Interviewer: The target is a bacterial DUF433 domain-containing protein, with this sequence: MDWKIHIISTPDVLRGKPRIKGTRIPVSLVLGYLAAGKGADEIIEEFPDLTKEQITACLSYARELSEFEVAAI

The starting minibinder is: SRKEEKKKFIKKAVEAGISPSEAKAMYSISKRSKKGGKAFYKAVMSGESKDAILEEYDKLALELFSSPEEIDEAWFEAAEEENQ

Here is the predicted structure of the unmutated complex.
Amino acid sequence: MDWKIHIISTPDVLRGKPRIKGTRIPVSLVLGYLAAGKGADEIIEEFPDLTKEQITACLSYARELSEFEVAAI
Amino acid sequence: SRKEEKKKFIKKAVEAGISPSEAKAMYSISKRSKKGGKAFYKAVMSGESKDAILEEYDKLALELFSSPEEIDEAWFEAAEEENQ
């Protein structure tokens, strides 16, 4: 999954937080629902414009981040 | 009334291409600022394009939030209002 087709970050929007393209929905909001045990269908009930691809893209983004070590320690 | 104002706002935002859930959250967040919230509200109610409405929201969010954590808290709070 190439999350870059669904997710963007720019310095002047959401203070640089990653968001779903065409929206102001933060990726962290989607990840927060998943961490609370909600599935993709439950998230789409709250945000009907989201697709399973966009939700999967949020997970792919988080997975890619987790592959980087925290160099700023 | 306040309820009818919110319904009209959401209808106009959805017509511009903003999802109902996003519109509800943005409405709730916009109430945190009198001046910035008014400008954002006017953009939606005037029937501006999606891009113009989002630009006004970005200005409002820059005014309201000093940190990424404040953005998360606001979005979760707005979503919780919809579930109660």

Designer: All structures and outcomes here are computed, so "stronger" and "weaker" refer to predictions, not to measured affinities.

Interviewer: The first swap is Ile18Val, in a binder loop where the isoleucine has no steady contact with the target. What happens?

Designer: Predicted binding stays about the same. Valine makes no steady contact either, so trimming a carbon here probably goes unnoticed at the interface. The starting design remains the template, the best design so far, on which the next variant is built.

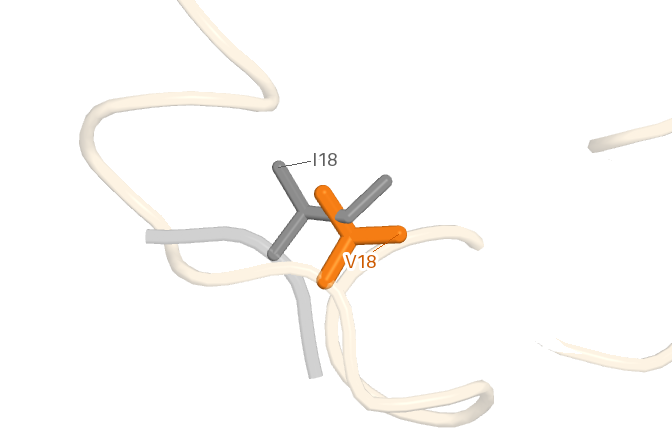
Ile18Val, with no target residue near enough to draw; close-ups show the old side chain in gray, the new one in orange and target residues in blue. Each close-up shows one of several predicted models, with close polar atoms joined by dashes; some don't hold up in repeat predictions, and the text doesn't count them.

Interviewer: In the binder's last helix, Asn83 hydrogen-bonds to the target's Glu46. What about Asn83Arg?

Designer: It is expected to bind about as well, and the template stays. Arginine could in principle pair with glutamate, but the variant's placement is too uncertain to say whether it does.

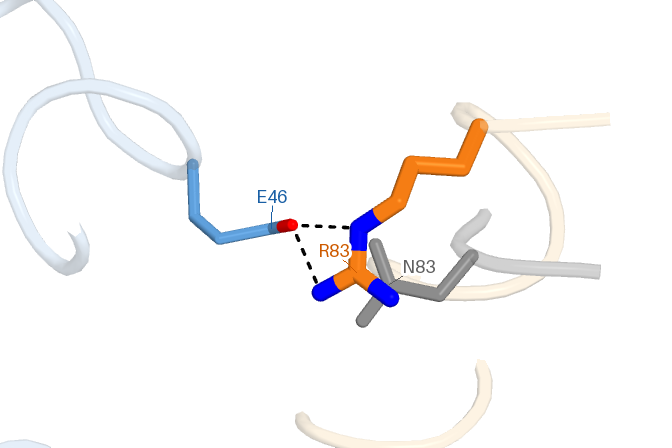
Asn83Arg with the target's Glu46.

Interviewer: Next door, Glu82 has no lasting contact with the target. How does Glu82Ile fare?

Designer: This variant is expected to be a stronger binder and becomes the template. Ile82 only grazes the target's Glu46 and Phe47. The binder's Asn83 now rests against Glu46, while its Asp58 loses close packing with the target's Arg24. The gain may come from removing a negative charge near Glu46 and offering Phe47 a nonpolar neighbour.

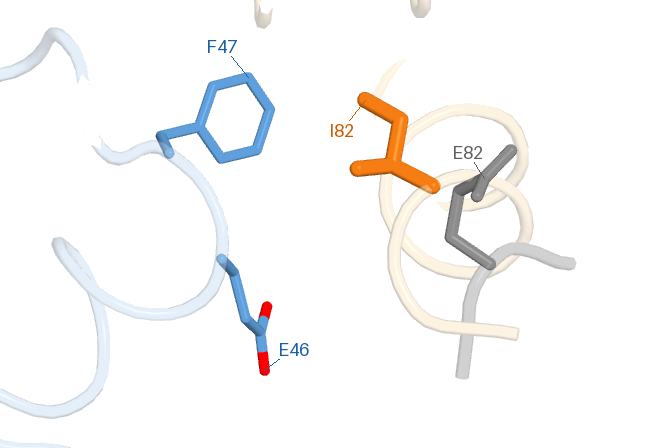
Glu82Ile with the target's Glu46 and Phe47.

Interviewer: Leu54, in the binder's fourth helix, lies against the target's Arg24. What does Leu54Trp do?

Designer: We expect a much weaker binder, so leucine stays. The variant has no reliable modelled position on the target. Tryptophan's broad double ring may be hard to fit beside Arg24, though that is only an inference.

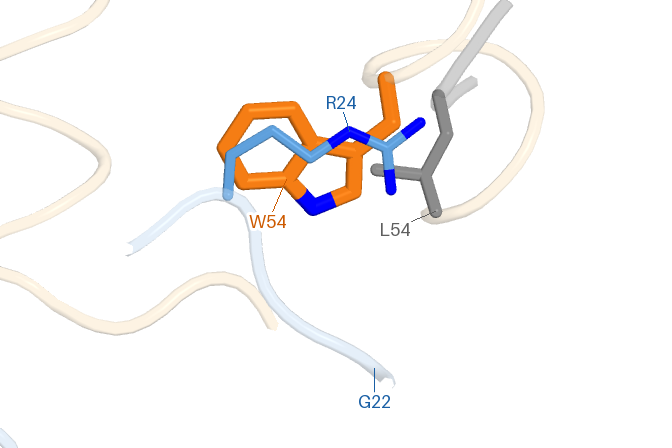
Leu54Trp with the target's Gly22 and Arg24.

Interviewer: The binder's Phe65 sits in a loop and hydrogen-bonds through its backbone to the target's Arg15. And Phe65Glu?

Designer: That is expected to be a weaker binder and is dropped. Its docking is uncertain, so no new contacts can be trusted. Glutamate could make the same backbone bond, which suggests the ring does something else, perhaps holding the loop in shape.

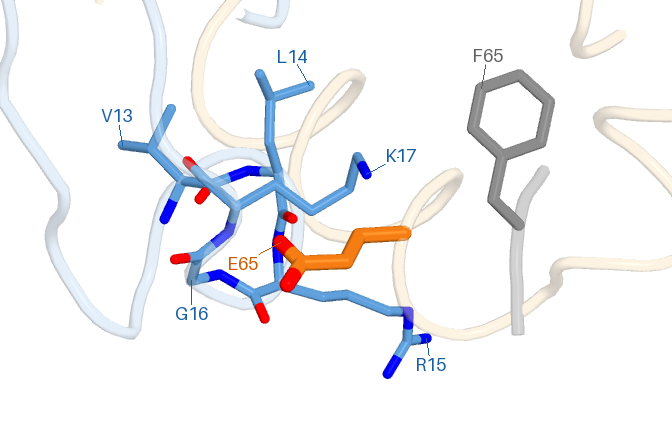
Phe65Glu, laid onto the template's pose, with the target's Val13, Leu14, Arg15, Gly16 and Lys17.

Interviewer: Back in the fourth helix, Tyr57 also leans on the target's Arg24. What comes of Tyr57Phe?

Designer: A stronger binder is expected, and it takes over as the template. Phenylalanine keeps the Arg24 contact, and the binder's Ile82 settles against the target's Phe47. The ring appears sufficient here. Losing the hydroxyl may spare the cost of burying a polar group, but the contacts don't establish that.

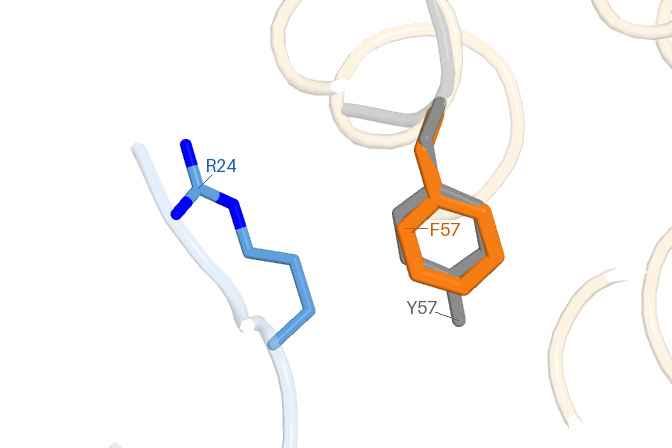
Tyr57Phe with the target's Arg24.

Interviewer: Trp75, in the binder's last helix, covers the target's Arg24, Ile25 and Pro26 and hydrogen-bonds to the Arg24 backbone. What about Trp75Thr?

Designer: The variant is expected to be a far weaker binder, and it is set aside. No dependable arrangement of the complex emerges. Threonine is probably too small to cover that stretch or reach its backbone.

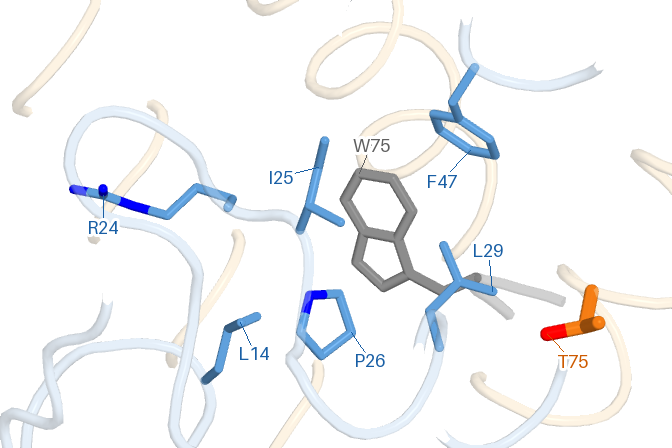
Trp75Thr, laid onto the template's pose, with the target's Leu14, Arg24, Ile25, Pro26, Leu29 and Phe47.

Interviewer: And Trp75Phe, replacing the same tryptophan?

Designer: Here the expectation is a weaker binder, so tryptophan is kept. Phenylalanine still touches the target's Arg24 and Pro26, but the Ile25 contact and the hydrogen bond go, as does the binder's Ile82 contact with Phe47. A single ring seems to do part of the job, lacking tryptophan's breadth and its ring NH.

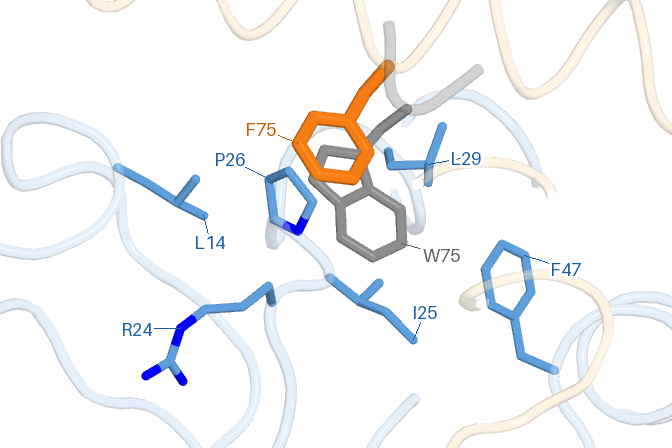
Trp75Phe with the target's Leu14, Arg24, Ile25, Pro26, Leu29 and Phe47.

Interviewer: One helical turn earlier, the binder's Ile71 nestles against the target's Leu14, Arg15 and Lys17. How does Ile71Phe do?

Designer: It is expected to be a much weaker binder and isn't carried forward. The prediction can't place it with confidence. A rigid ring may be the wrong shape for a spot that a compact, branched side chain fills.

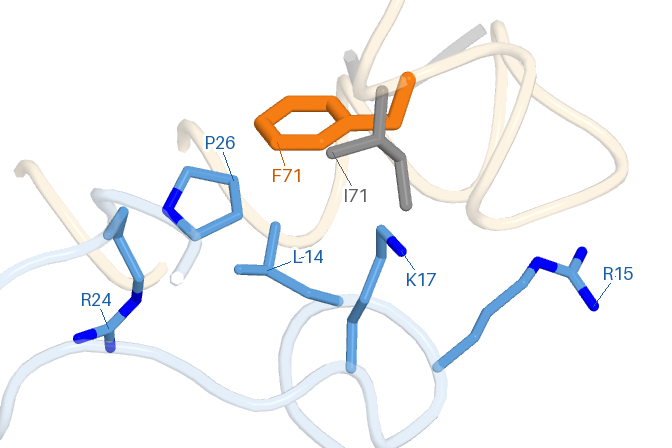
Ile71Phe with the target's Leu14, Arg15, Lys17, Arg24 and Pro26.

Interviewer: Return to the binder's Leu54, resting on the target's Arg24. What happens with Leu54Glu?

Designer: A weaker binder is expected, leaving the template unchanged. Yet glutamate keeps the contact and adds a salt bridge to Arg24, and the binder's Leu62 comes against the target's Arg15. Arg24 already pairs with the binder's Asp58, so another acid may not repay the cost of shedding its water.

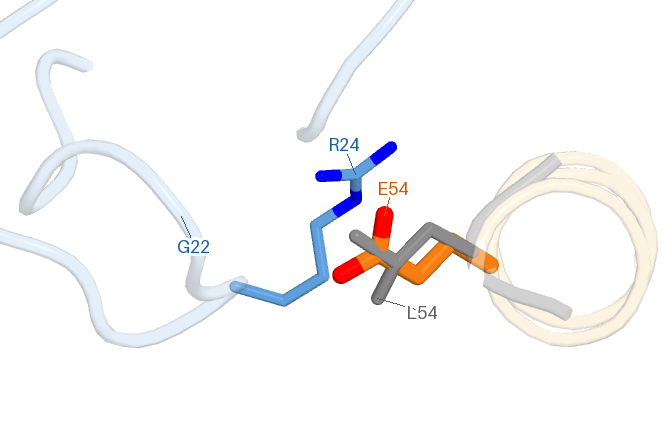
Leu54Glu with the target's Gly22 and Arg24.

Interviewer: Ala79, in the binder's last helix, touches the target's Phe47. What does Ala79Leu give?

Designer: It is expected to be a weaker binder, so alanine stays. Leucine reaches the target's Leu29 as well as Phe47, but the binder's Ile82 comes off Phe47 and its Asn83 no longer rests on Glu46. The extra bulk may prop the end of the helix away from the target.

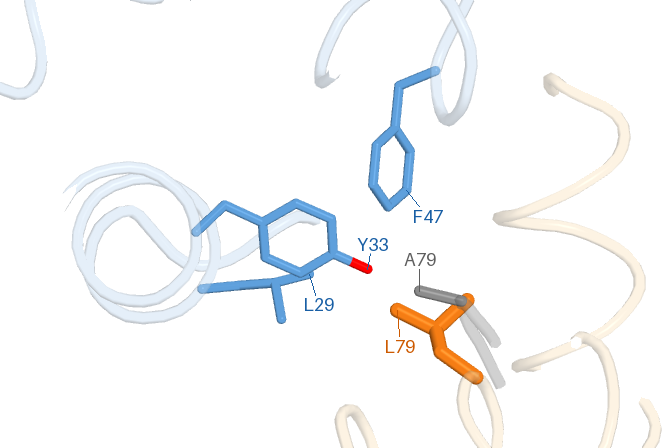
Ala79Leu with the target's Leu29, Tyr33 and Phe47.

Interviewer: What about Leu54Tyr, again replacing the leucine against the target's Arg24?

Designer: Expected binding is essentially unchanged, and the template keeps leucine. Tyrosine lies along the target's Gly22, Thr23 and Arg24 and hydrogen-bonds to the Gly22 backbone, while the binder's Lys50 loses its own bond there. That looks like an even trade. It also suggests that the position can take a ring, with tryptophan's particular size or shape being the difficulty.

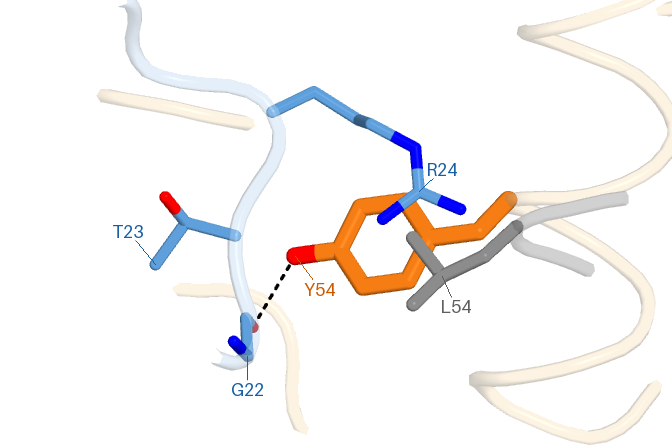
Leu54Tyr with the target's Gly22, Thr23 and Arg24.

Interviewer: Ser19, in a binder loop, sits against the target's Asp49. How does Ser19Asn compare?

Designer: It is expected to be neither stronger nor weaker, and it isn't adopted. Asparagine touches Asp49 too, so one small polar side chain seems to stand in for another.

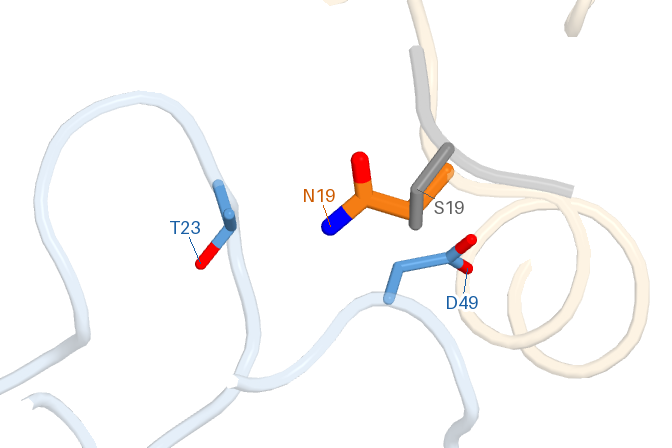
Ser19Asn with the target's Thr23 and Asp49.

Interviewer: The template's Ile82 rests on the target's Phe47. What about Ile82Tyr?

Designer: This one is expected to be a weaker binder, and isoleucine stays. Tyrosine holds no steady contact with the target. Like the original glutamate, it seems less able than an aliphatic side chain to settle beside Phe47.

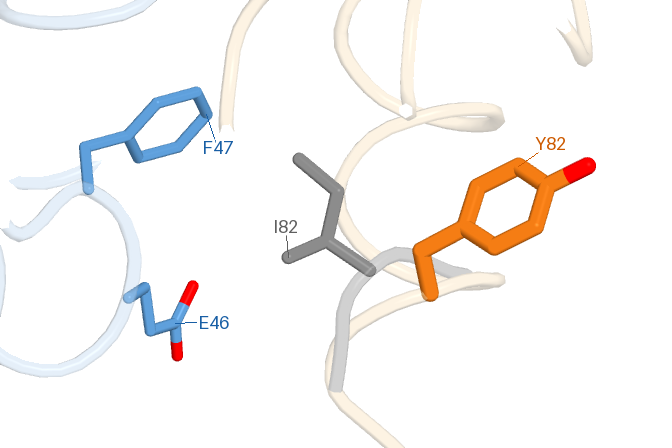
Ile82Tyr with the target's Glu46 and Phe47.

Interviewer: Back at the binder's Ser19, against the target's Asp49, what does Ser19Gly do?

Designer: It is expected to be a much stronger binder and becomes the template. Glycine itself only brushes Asp49, but the binder's Glu22 gains a backbone hydrogen bond to that residue. Farther off, the binder's Phe76 meets the target's Ser28, and its Ala79 meets Leu29. With no side chain and more backbone freedom than serine or asparagine, glycine may let the binder seat more closely.

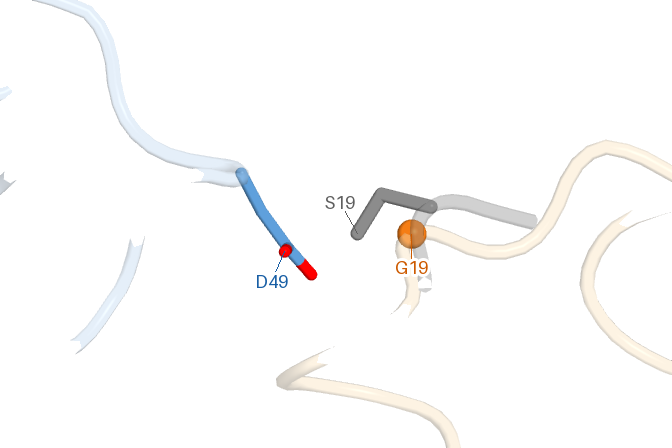
Ser19Gly with the target's Asp49.

Interviewer: On this template, Ile71 still touches the target's Leu14, Arg15 and Lys17. How does Ile71Phe fare here?

Designer: Once more, a far weaker binder is expected, and isoleucine stays. This time the contacts can be read: the ring touches the target's Leu14, Lys17 and Pro26 but leaves Arg15. The binder's Phe76 loses Ser28, while its Trp75 gains contacts with Leu29 and Phe47 and a hydrogen bond to the Arg24 backbone. These changes don't explain so large a drop, though the ring may shift how the helix sits.

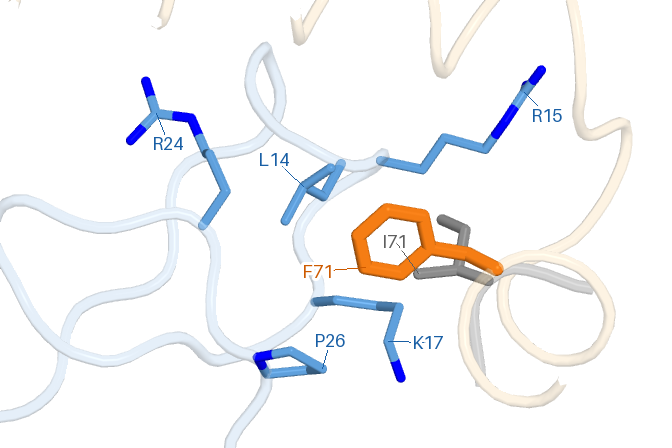
Ile71Phe with the target's Leu14, Arg15, Lys17, Arg24 and Pro26.

Interviewer: In this template, Ile82 only skims the target's Glu46 and Phe47. What about Ile82Leu?

Designer: It is expected to bind about equally well, so the template stands. Leucine sits more firmly on Phe47 without a predicted benefit, which suggests either aliphatic shape will do.

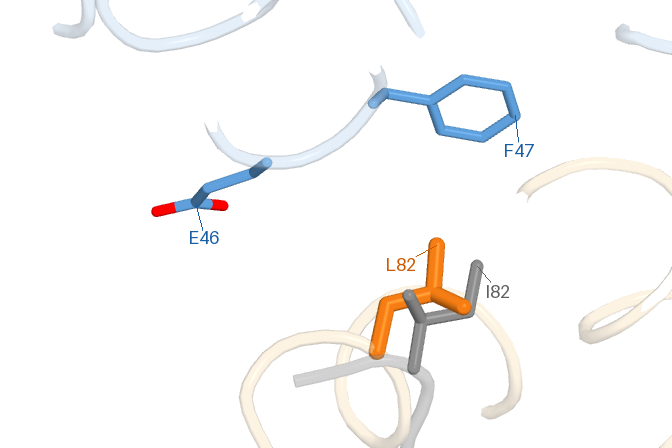
Ile82Leu with the target's Glu46 and Phe47.

Interviewer: Which design comes out best overall?

Designer: The one carrying Ser19Gly, Tyr57Phe and Glu82Ile. It is expected to be a much stronger binder than the starting design, and its interface is predicted with confidence. Its sequence is: SRKEEKKKFIKKAVEAGIGPSEAKAMYSISKRSKKGGKAFYKAVMSGESKDAILEEFDKLALELFSSPEEIDEAWFEAAEEINQ

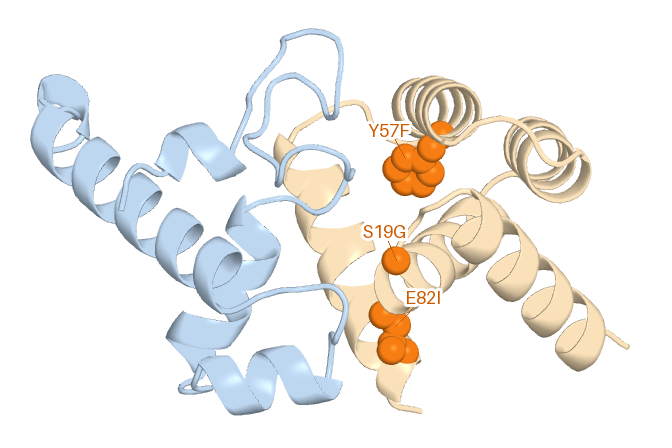
The final complex, with the target in pale blue, the binder in pale orange and the side chains that differ from the start as orange spheres.

Interviewer: So what does this target want from a binder?

Designer: The predictions favor a largely nonpolar surround for the target's Arg24, supplied by the binder's Met26, Leu54 and Phe57, with Asp58 providing the salt bridge. They favor tryptophan at binder position 75, across the target's Arg24, Ile25 and Pro26, and isoleucine at 71, against Leu14, Arg15 and Lys17. The binder's Asp72 pairs with the target's Lys17 and hydrogen-bonds to Ser28, and its Phe76 covers Ser28 and Leu29, though neither binder position is varied here.

Toward the edges, they favor glycine at binder position 19 near the target's Asp49, phenylalanine at 65, a small alanine at 79, and isoleucine or leucine at 82 near the target's Phe47.

They disfavor shrinking the binder's Trp75, putting phenylalanine at 71, tryptophan at 54, leucine at 79 or tyrosine at 82, and placing glutamate at 54, 65 or 82. An added contact, even a salt bridge, need not improve predicted binding, so judge each swap by how the whole interface responds.